Researcher: The target is a bacterial DUF4936 domain-containing protein: MPDSDTSLTSRGQKTAFIWYHADAQLIDVLQTWVGQMGQTLNIPSRLMVRSQPERTTFMEIYEASGSIGLEDILESIERNAAKQPWFAQLQSSRKAEIFVEVQAQATPSAS

The starting binder is a nanobody, numbered sequentially along its chain: DVQLVESGGGLVQPGGSLRLSCAASESIARFKLMAWYRQGPGEQRELVAVISRRGGTSYADSVKGRFTISRDNAKNMVYLLMSNLRPEDTAVYYCNRLFGDPWGQGTQVTVSS

Modelled complex:
Amino acid sequence: MPDSDTSLTSRGQKTAFIWYHADAQLIDVLQTWVGQMGQTLNIPSRLMVRSQPERTTFMEIYEASGSIGLEDILESIERNAAKQPWFAQLQSSRKAEIFVEVQAQATPSAS
Amino acid sequence: DVQLVESGGGLVQPGGSLRLSCAASESIARFKLMAWYRQGPGEQRELVAVISRRGGTSYADSVKGRFTISRDNAKNMVYLLMSNLRPEDTAVYYCNRLFGDPWGQGTQVTVSS
């Protein structure tokens, strides 16, 4: 009975991905922004970048590490991002997606 | 537009306990995340604890296991129970929605023998 509801996606850790396009010269300010969000929220965070000839794509990554759902955290991150001086310099909207980590069975954290 | 009034601070010895209260002028049920912050002398305001509408919590590493945040949406109250207090917990404590404005006056907590 629980086999359909116990799929790996229903109980795994959630990760939020926020991606957008912006000028590559924003790398340092966006790296600082993501680091500050991770520290402030006490969650793992990182920034990735992909450079292409006509565009640069940034991806902010935030991982759940407590009992607060990432959906609520994501709303707060996006509200704060809209207040930032760099926000108007983005070349696209910020697109947020939440994925659930696939795992075979719940395992105890090593940390 | 939301007014926040912090209370419950005071002078306490190391190892002691205090319970801070935060009264809001409007329903906090609309805010997904409420938080306590603190600001020590000459320092920047730092996040201490966060609580979701449904009771999920997160804590700064420096206070984990010693502090407990709670909220009562019906009474428009947020609380911070502080246990095993240390001198480095000395600060003015503020409540707000996560990343919110404006700030209240805060409540002073002083931990000194």

How does it sit on the target?

Modeller: The predictions do not settle on a placement for it. Every structure and every conclusion about binding here is computed rather than measured.

Researcher: The first variant has G56L in the binder's CDR2 loop, with R97P and F99H in CDR3. None of the old residues has an assignable contact. Is it worse at binding than the start?

Modeller: Yes, it is predicted to be worse, and its placement is still uncertain. No contacts explain the drop, so the starting design stays as the current lead.

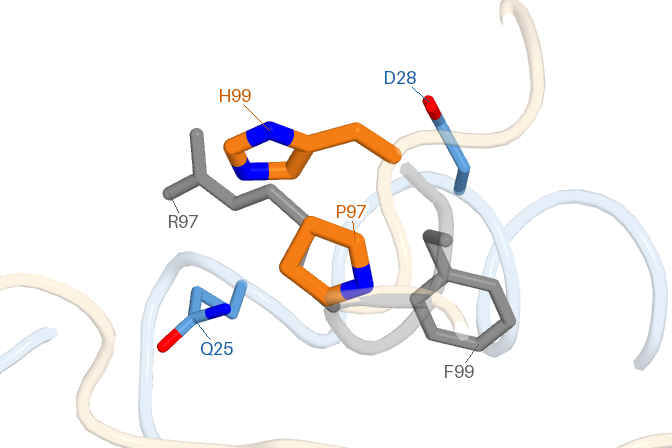
F99H and R97P near target Q25 and D28, with the old binder laid onto the new pose; close-ups show old side chains in gray, new ones in orange and target residues in blue. In every panel, a dashed line is a polar contact in that particular model; the text follows the consensus of the predictions, so the two can differ.

Researcher: Do T57I and Y59L in CDR2, with L98F in CDR3, reduce the hold on the target? Again the old residues have no known partners.

Modeller: Yes, the predicted hold is reduced. This variant also lacks a reliable pose, which leaves the cause open.

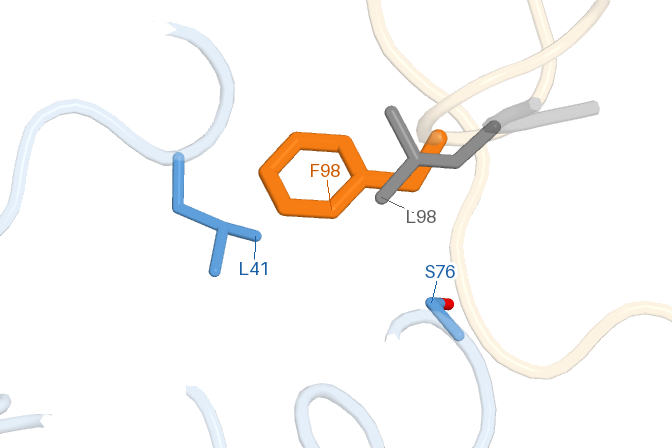
L98F with target L41 and S76.

Researcher: K32R changes an equally unplaced lysine in CDR1. How does it stack up against the current lead?

Modeller: Ahead of it in the predictions, and it becomes the current lead. A pose emerges in which R32 lies against D72 and E75 on a target helix and forms a salt bridge with D72. Lysine is positive too, so the gain probably comes from arginine's reach and its flat guanidinium group, which pairs well with a carboxylate.

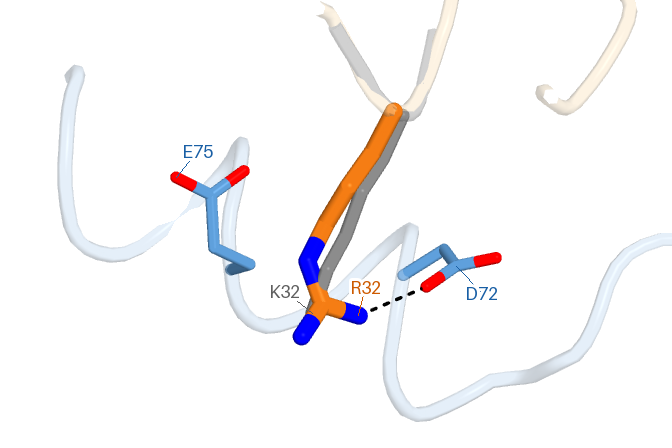
K32R with target D72 and E75.

Researcher: R32H replaces that bridging arginine, and S52T replaces a CDR2 serine that grazes target D72. Is the pair beneficial?

Modeller: No, it is predicted to be highly detrimental, and the pose becomes uncertain. Histidine is shorter and mostly uncharged, so a lost salt bridge is a plausible cause, though the threonine may contribute.

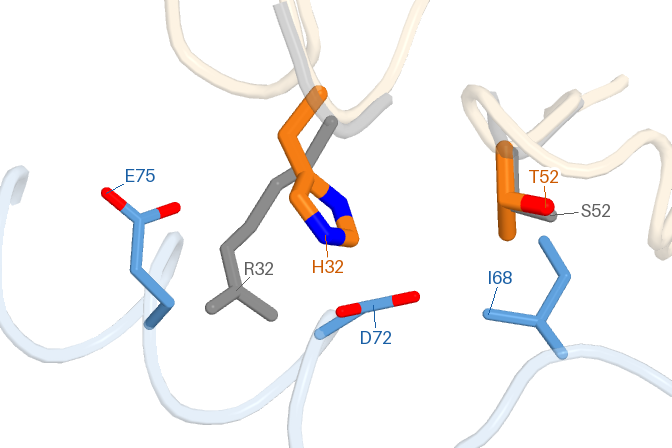
R32H and S52T laid onto the earlier design's pose, with target I68, D72 and E75.

Researcher: Binder L33, in CDR1, rests against target I68 and D72. What does L33N do to affinity?

Modeller: It sharply reduces predicted affinity, leaving no dependable placement. Asparagine is close to leucine in size but polar, which suggests that the contact with I68 needs a hydrophobic side chain.

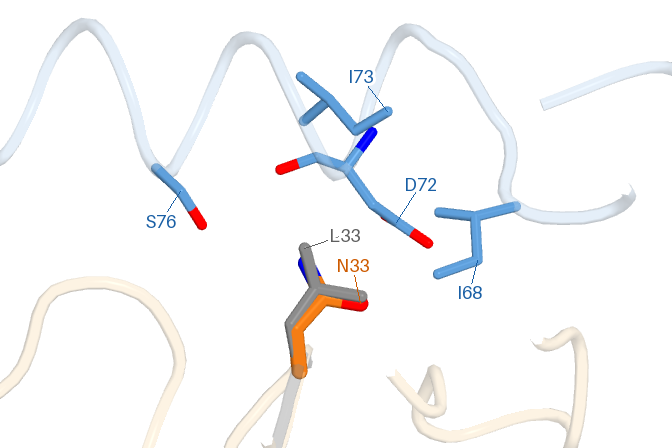
L33N laid onto the earlier design's pose, with target I68, D72, I73 and S76.

Researcher: Binder S58, in CDR2, touches I68 in a target loop. What is the expected affinity change for S58Q?

Modeller: An increase, so the mutation is kept. Q58 hydrogen bonds to the backbone of target L41 and N42, and binder D61 gains a hydrogen bond to N42. The longer side chain seems to reach polar groups that serine cannot.

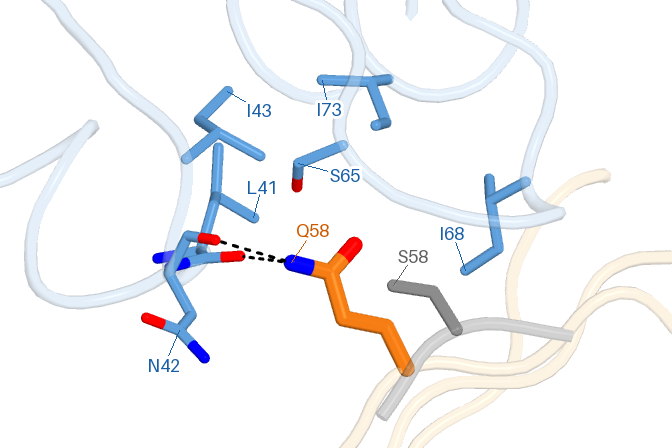
S58Q with target L41, N42, I43, S65, I68 and I73.

Researcher: Next are G56D and F99L. G56 skims target S67 and I68. F99 lies against M37, T40, L41, S76 and N80, and its backbone hydrogen bonds to R79 and K83. Is this variant worse than the current lead?

Modeller: No, it is predicted to be better, and both mutations carry forward. D56 settles against S67. L99 touches M37, L41, S76, I77 and N80, with backbone hydrogen bonds to R79 and N80. Leucine may fit this largely hydrophobic helical patch better than a rigid ring, but the credit cannot be divided. The gain comes even though Q58 loses its hydrogen bonds and binder L47 loses contact with target T40.

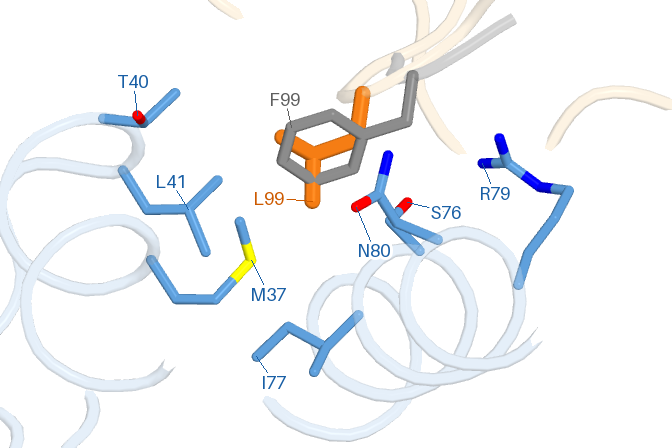
F99L with target M37, T40, L41, S76, I77, R79 and N80.

Researcher: S52 lightly touches target I68 and D72, and L99 occupies the patch you just described. Do S52Y and L99Q loosen the hold?

Modeller: Yes, the modelled hold is much weaker, with no trustworthy pose. Tyrosine could crowd position 52, and glutamine brings a polar amide to hydrophobic neighbours. Either might be responsible.

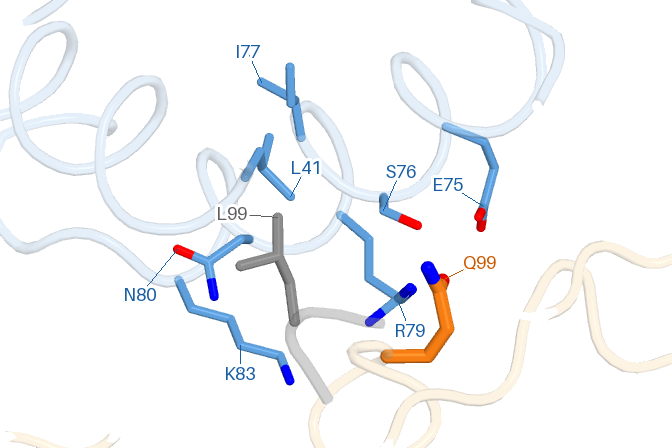
L99Q laid onto the earlier design's pose, with target L41, E75, S76, I77, R79, N80 and K83.

Researcher: R30G and F31I change CDR1 residues with no consistent target contact, while G100D changes a CDR3 glycine that brushes target R79. Where does that variant stand?

Modeller: Ahead in the predictions, so it takes over as the current lead with all three mutations. D100 forms salt bridges with R79 and K83, while binder D101 gives up its bridge to K83 and L99 its backbone bond to R79. An acid suits those basic residues and is the likeliest explanation. G30 and I31 still make no lasting contact, but could affect the loop's shape.

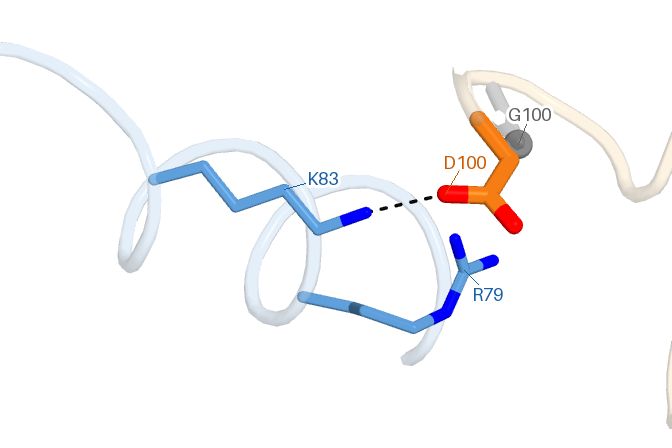
G100D with target R79 and K83.

Researcher: Q58 now leans on target I68. Can Q58N be regarded as beneficial?

Modeller: No, it is predicted to be detrimental. N58 makes only glancing contact with S65 and I68. The amide is the same but the side chain is a carbon shorter, so length appears to matter.

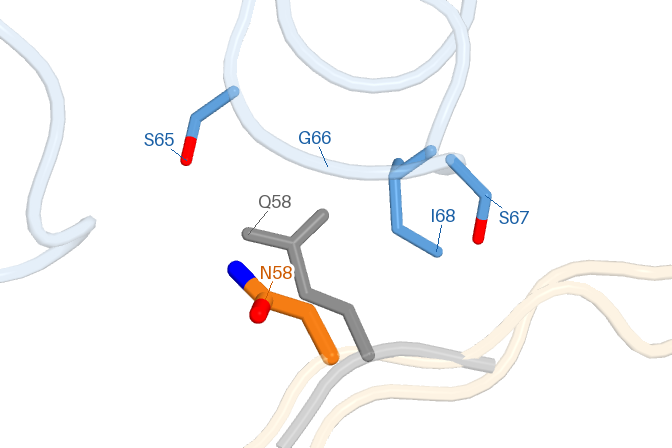
Q58N with target S65, G66, S67 and I68.

Researcher: What does S52Q alone do to affinity, given how lightly the serine touches target I68 and D72?

Modeller: It greatly reduces predicted affinity, although Q52 gains a hydrogen bond to D72. That contact does not explain the loss. Perhaps there is too little room, or glutamine disturbs the way R32 and L33 meet the same aspartate.

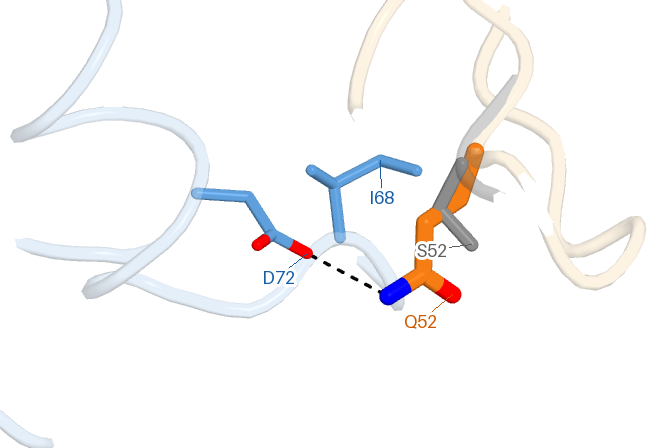
S52Q with target I68 and D72.

Researcher: R32 still lies along target D72 and E75, bridging to D72. What change is expected from R32F?

Modeller: A decrease in predicted affinity. F32 touches both residues but cannot form the salt bridge. Covering this acidic surface is apparently less useful than pairing with its charge.

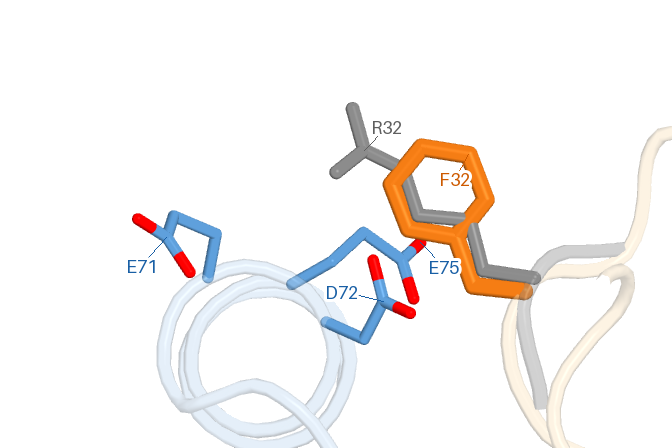
R32F with target E71, D72 and E75.

Researcher: S52Y and Q58Y replace the serine at the edge of target I68 and D72 and the glutamine resting on I68. Is this variant worse than the current lead?

Modeller: Yes, far worse in the predictions, and it cannot be placed reliably. Two aromatic rings may be too bulky beside I68. Every larger residue tried at 52 has been part of a steep drop, though only glutamine was tried alone.

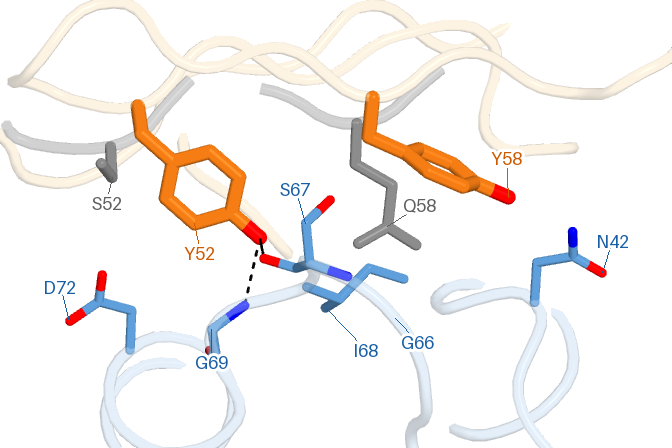
S52Y and Q58Y with target N42, G66, S67, I68, G69 and D72.

Researcher: Consider L33F, Q58G and D100E. L33 contacts target I68, D72 and I73, Q58 contacts I68, and D100 bridges to R79 and K83. Do they weaken the hold?

Modeller: Yes, the predicted hold falls a long way and no clear pose remains. Phenylalanine adds bulk, glycine removes a side chain, and glutamate moves the charge outward. Any of these could spoil the fit.

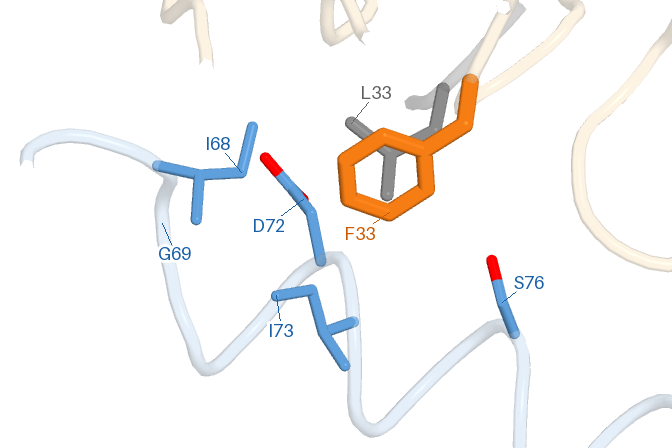
L33F with target I68, G69, D72, I73 and S76.

Researcher: L99 now nestles against target M37, T40, L41, S76 and I77, with a backbone hydrogen bond to N80. How does L99T compare with the current lead?

Modeller: It is predicted to be far behind. T99 touches S76 and R79 and hydrogen bonds to R79, but the contacts with M37, T40, L41 and I77 are gone. Elsewhere, binder L47 meets target N42, binder V50 meets I68, and the L98 backbone bonds to S76. These gains seem unable to replace leucine's hydrophobic packing.

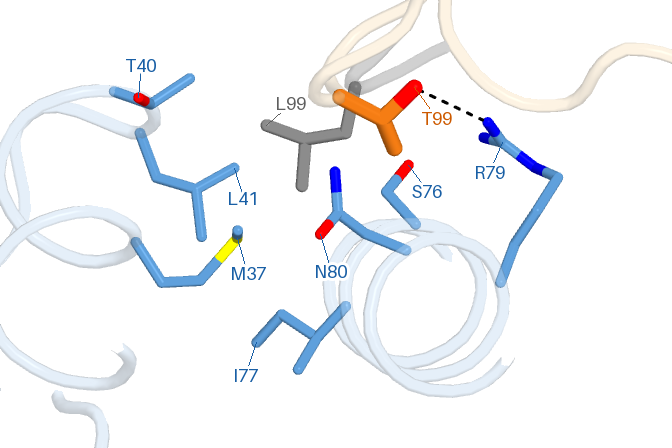
L99T with target M37, T40, L41, S76, I77, R79 and N80.

Researcher: Are L33I, D56R and L98Y beneficial together? L33 sits against target I68, D72 and I73, and D56 now just grazes S67 and I68. L98 touches L41 and S76, with a backbone hydrogen bond to R79.

Modeller: No, they are predicted to be very detrimental, and the placement is unresolved. The variant moves a branch point at 33, reverses a charge at 56 and adds a ring at 98, so no single cause stands out.

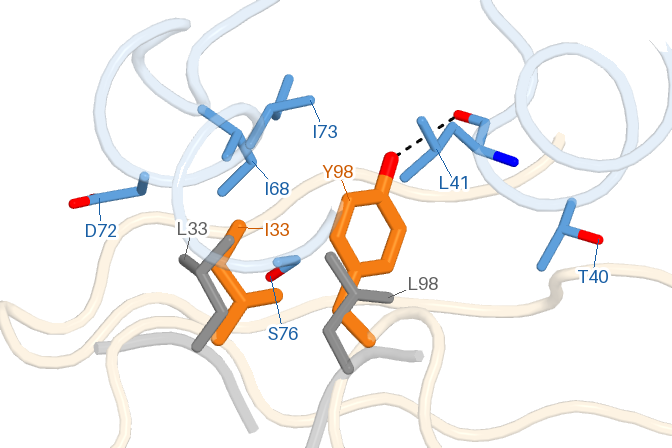
L33I and L98Y with target T40, L41, I68, D72, I73 and S76.

Researcher: What do R32H, T57S and L98Y do to affinity? R32 bridges to target D72 and touches E75, the T57 backbone bonds to S67, and L98 has those same contacts with L41, S76 and R79.

Modeller: They reduce predicted affinity substantially. H32 still touches D72 and E75, but a hydrogen bond to D72 replaces the salt bridge. S57 keeps the backbone bond. Y98 retains only L41, losing S76 and R79. The contacts point toward positions 32 and 98 without separating them.

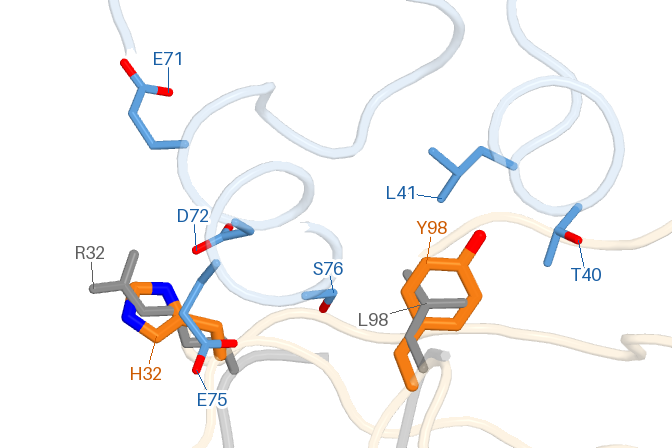
R32H and L98Y with target T40, L41, E71, D72, E75 and S76.

Researcher: Which design is best overall?

Modeller: The one carrying R30G, F31I, K32R, G56D, S58Q, F99L and G100D. It has a confidently modelled interface and is predicted to bind far better than the start. Its sequence is: DVQLVESGGGLVQPGGSLRLSCAASESIAGIRLMAWYRQGPGEQRELVAVISRRGDTQYADSVKGRFTISRDNAKNMVYLLMSNLRPEDTAVYYCNRLLDDPWGQGTQVTVSS

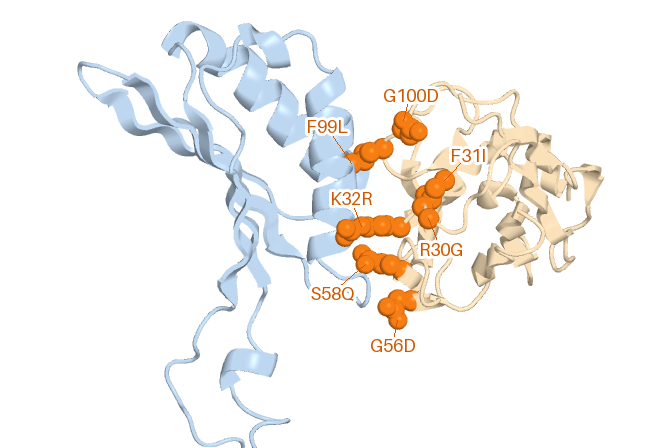
The final complex, with the target in pale blue, the binder in pale orange and side chains that differ from the start as orange spheres.

Researcher: So what does this target want from a binder?

Modeller: The predictions favor hydrophobic packing flanked by matched charges. Leucine at binder position 99 covers target M37, L41 and I77, L98 adds contact with L41 and S76, and L33 meets I68 and I73. Arginine at 32 pairs with target D72, and aspartate at 100 with R79 and K83, although D100 was never introduced alone. Binder R97 also bridges to E75, despite lying against the like-charged R79. At the target loop, the T57 backbone bonds to S67, and glutamine at 58 does better than serine or asparagine.

The predictions disfavor polar replacements at 33 and 99, loss of the arginine at 32, and enlarging the serine at 52. Aromatic rings at 33, 58 and 98 appear only in variants that fared worse, but always alongside other mutations, so that warning is tentative. A new hydrogen bond is no guarantee of better predicted binding here, especially when it costs hydrophobic contact or a salt bridge.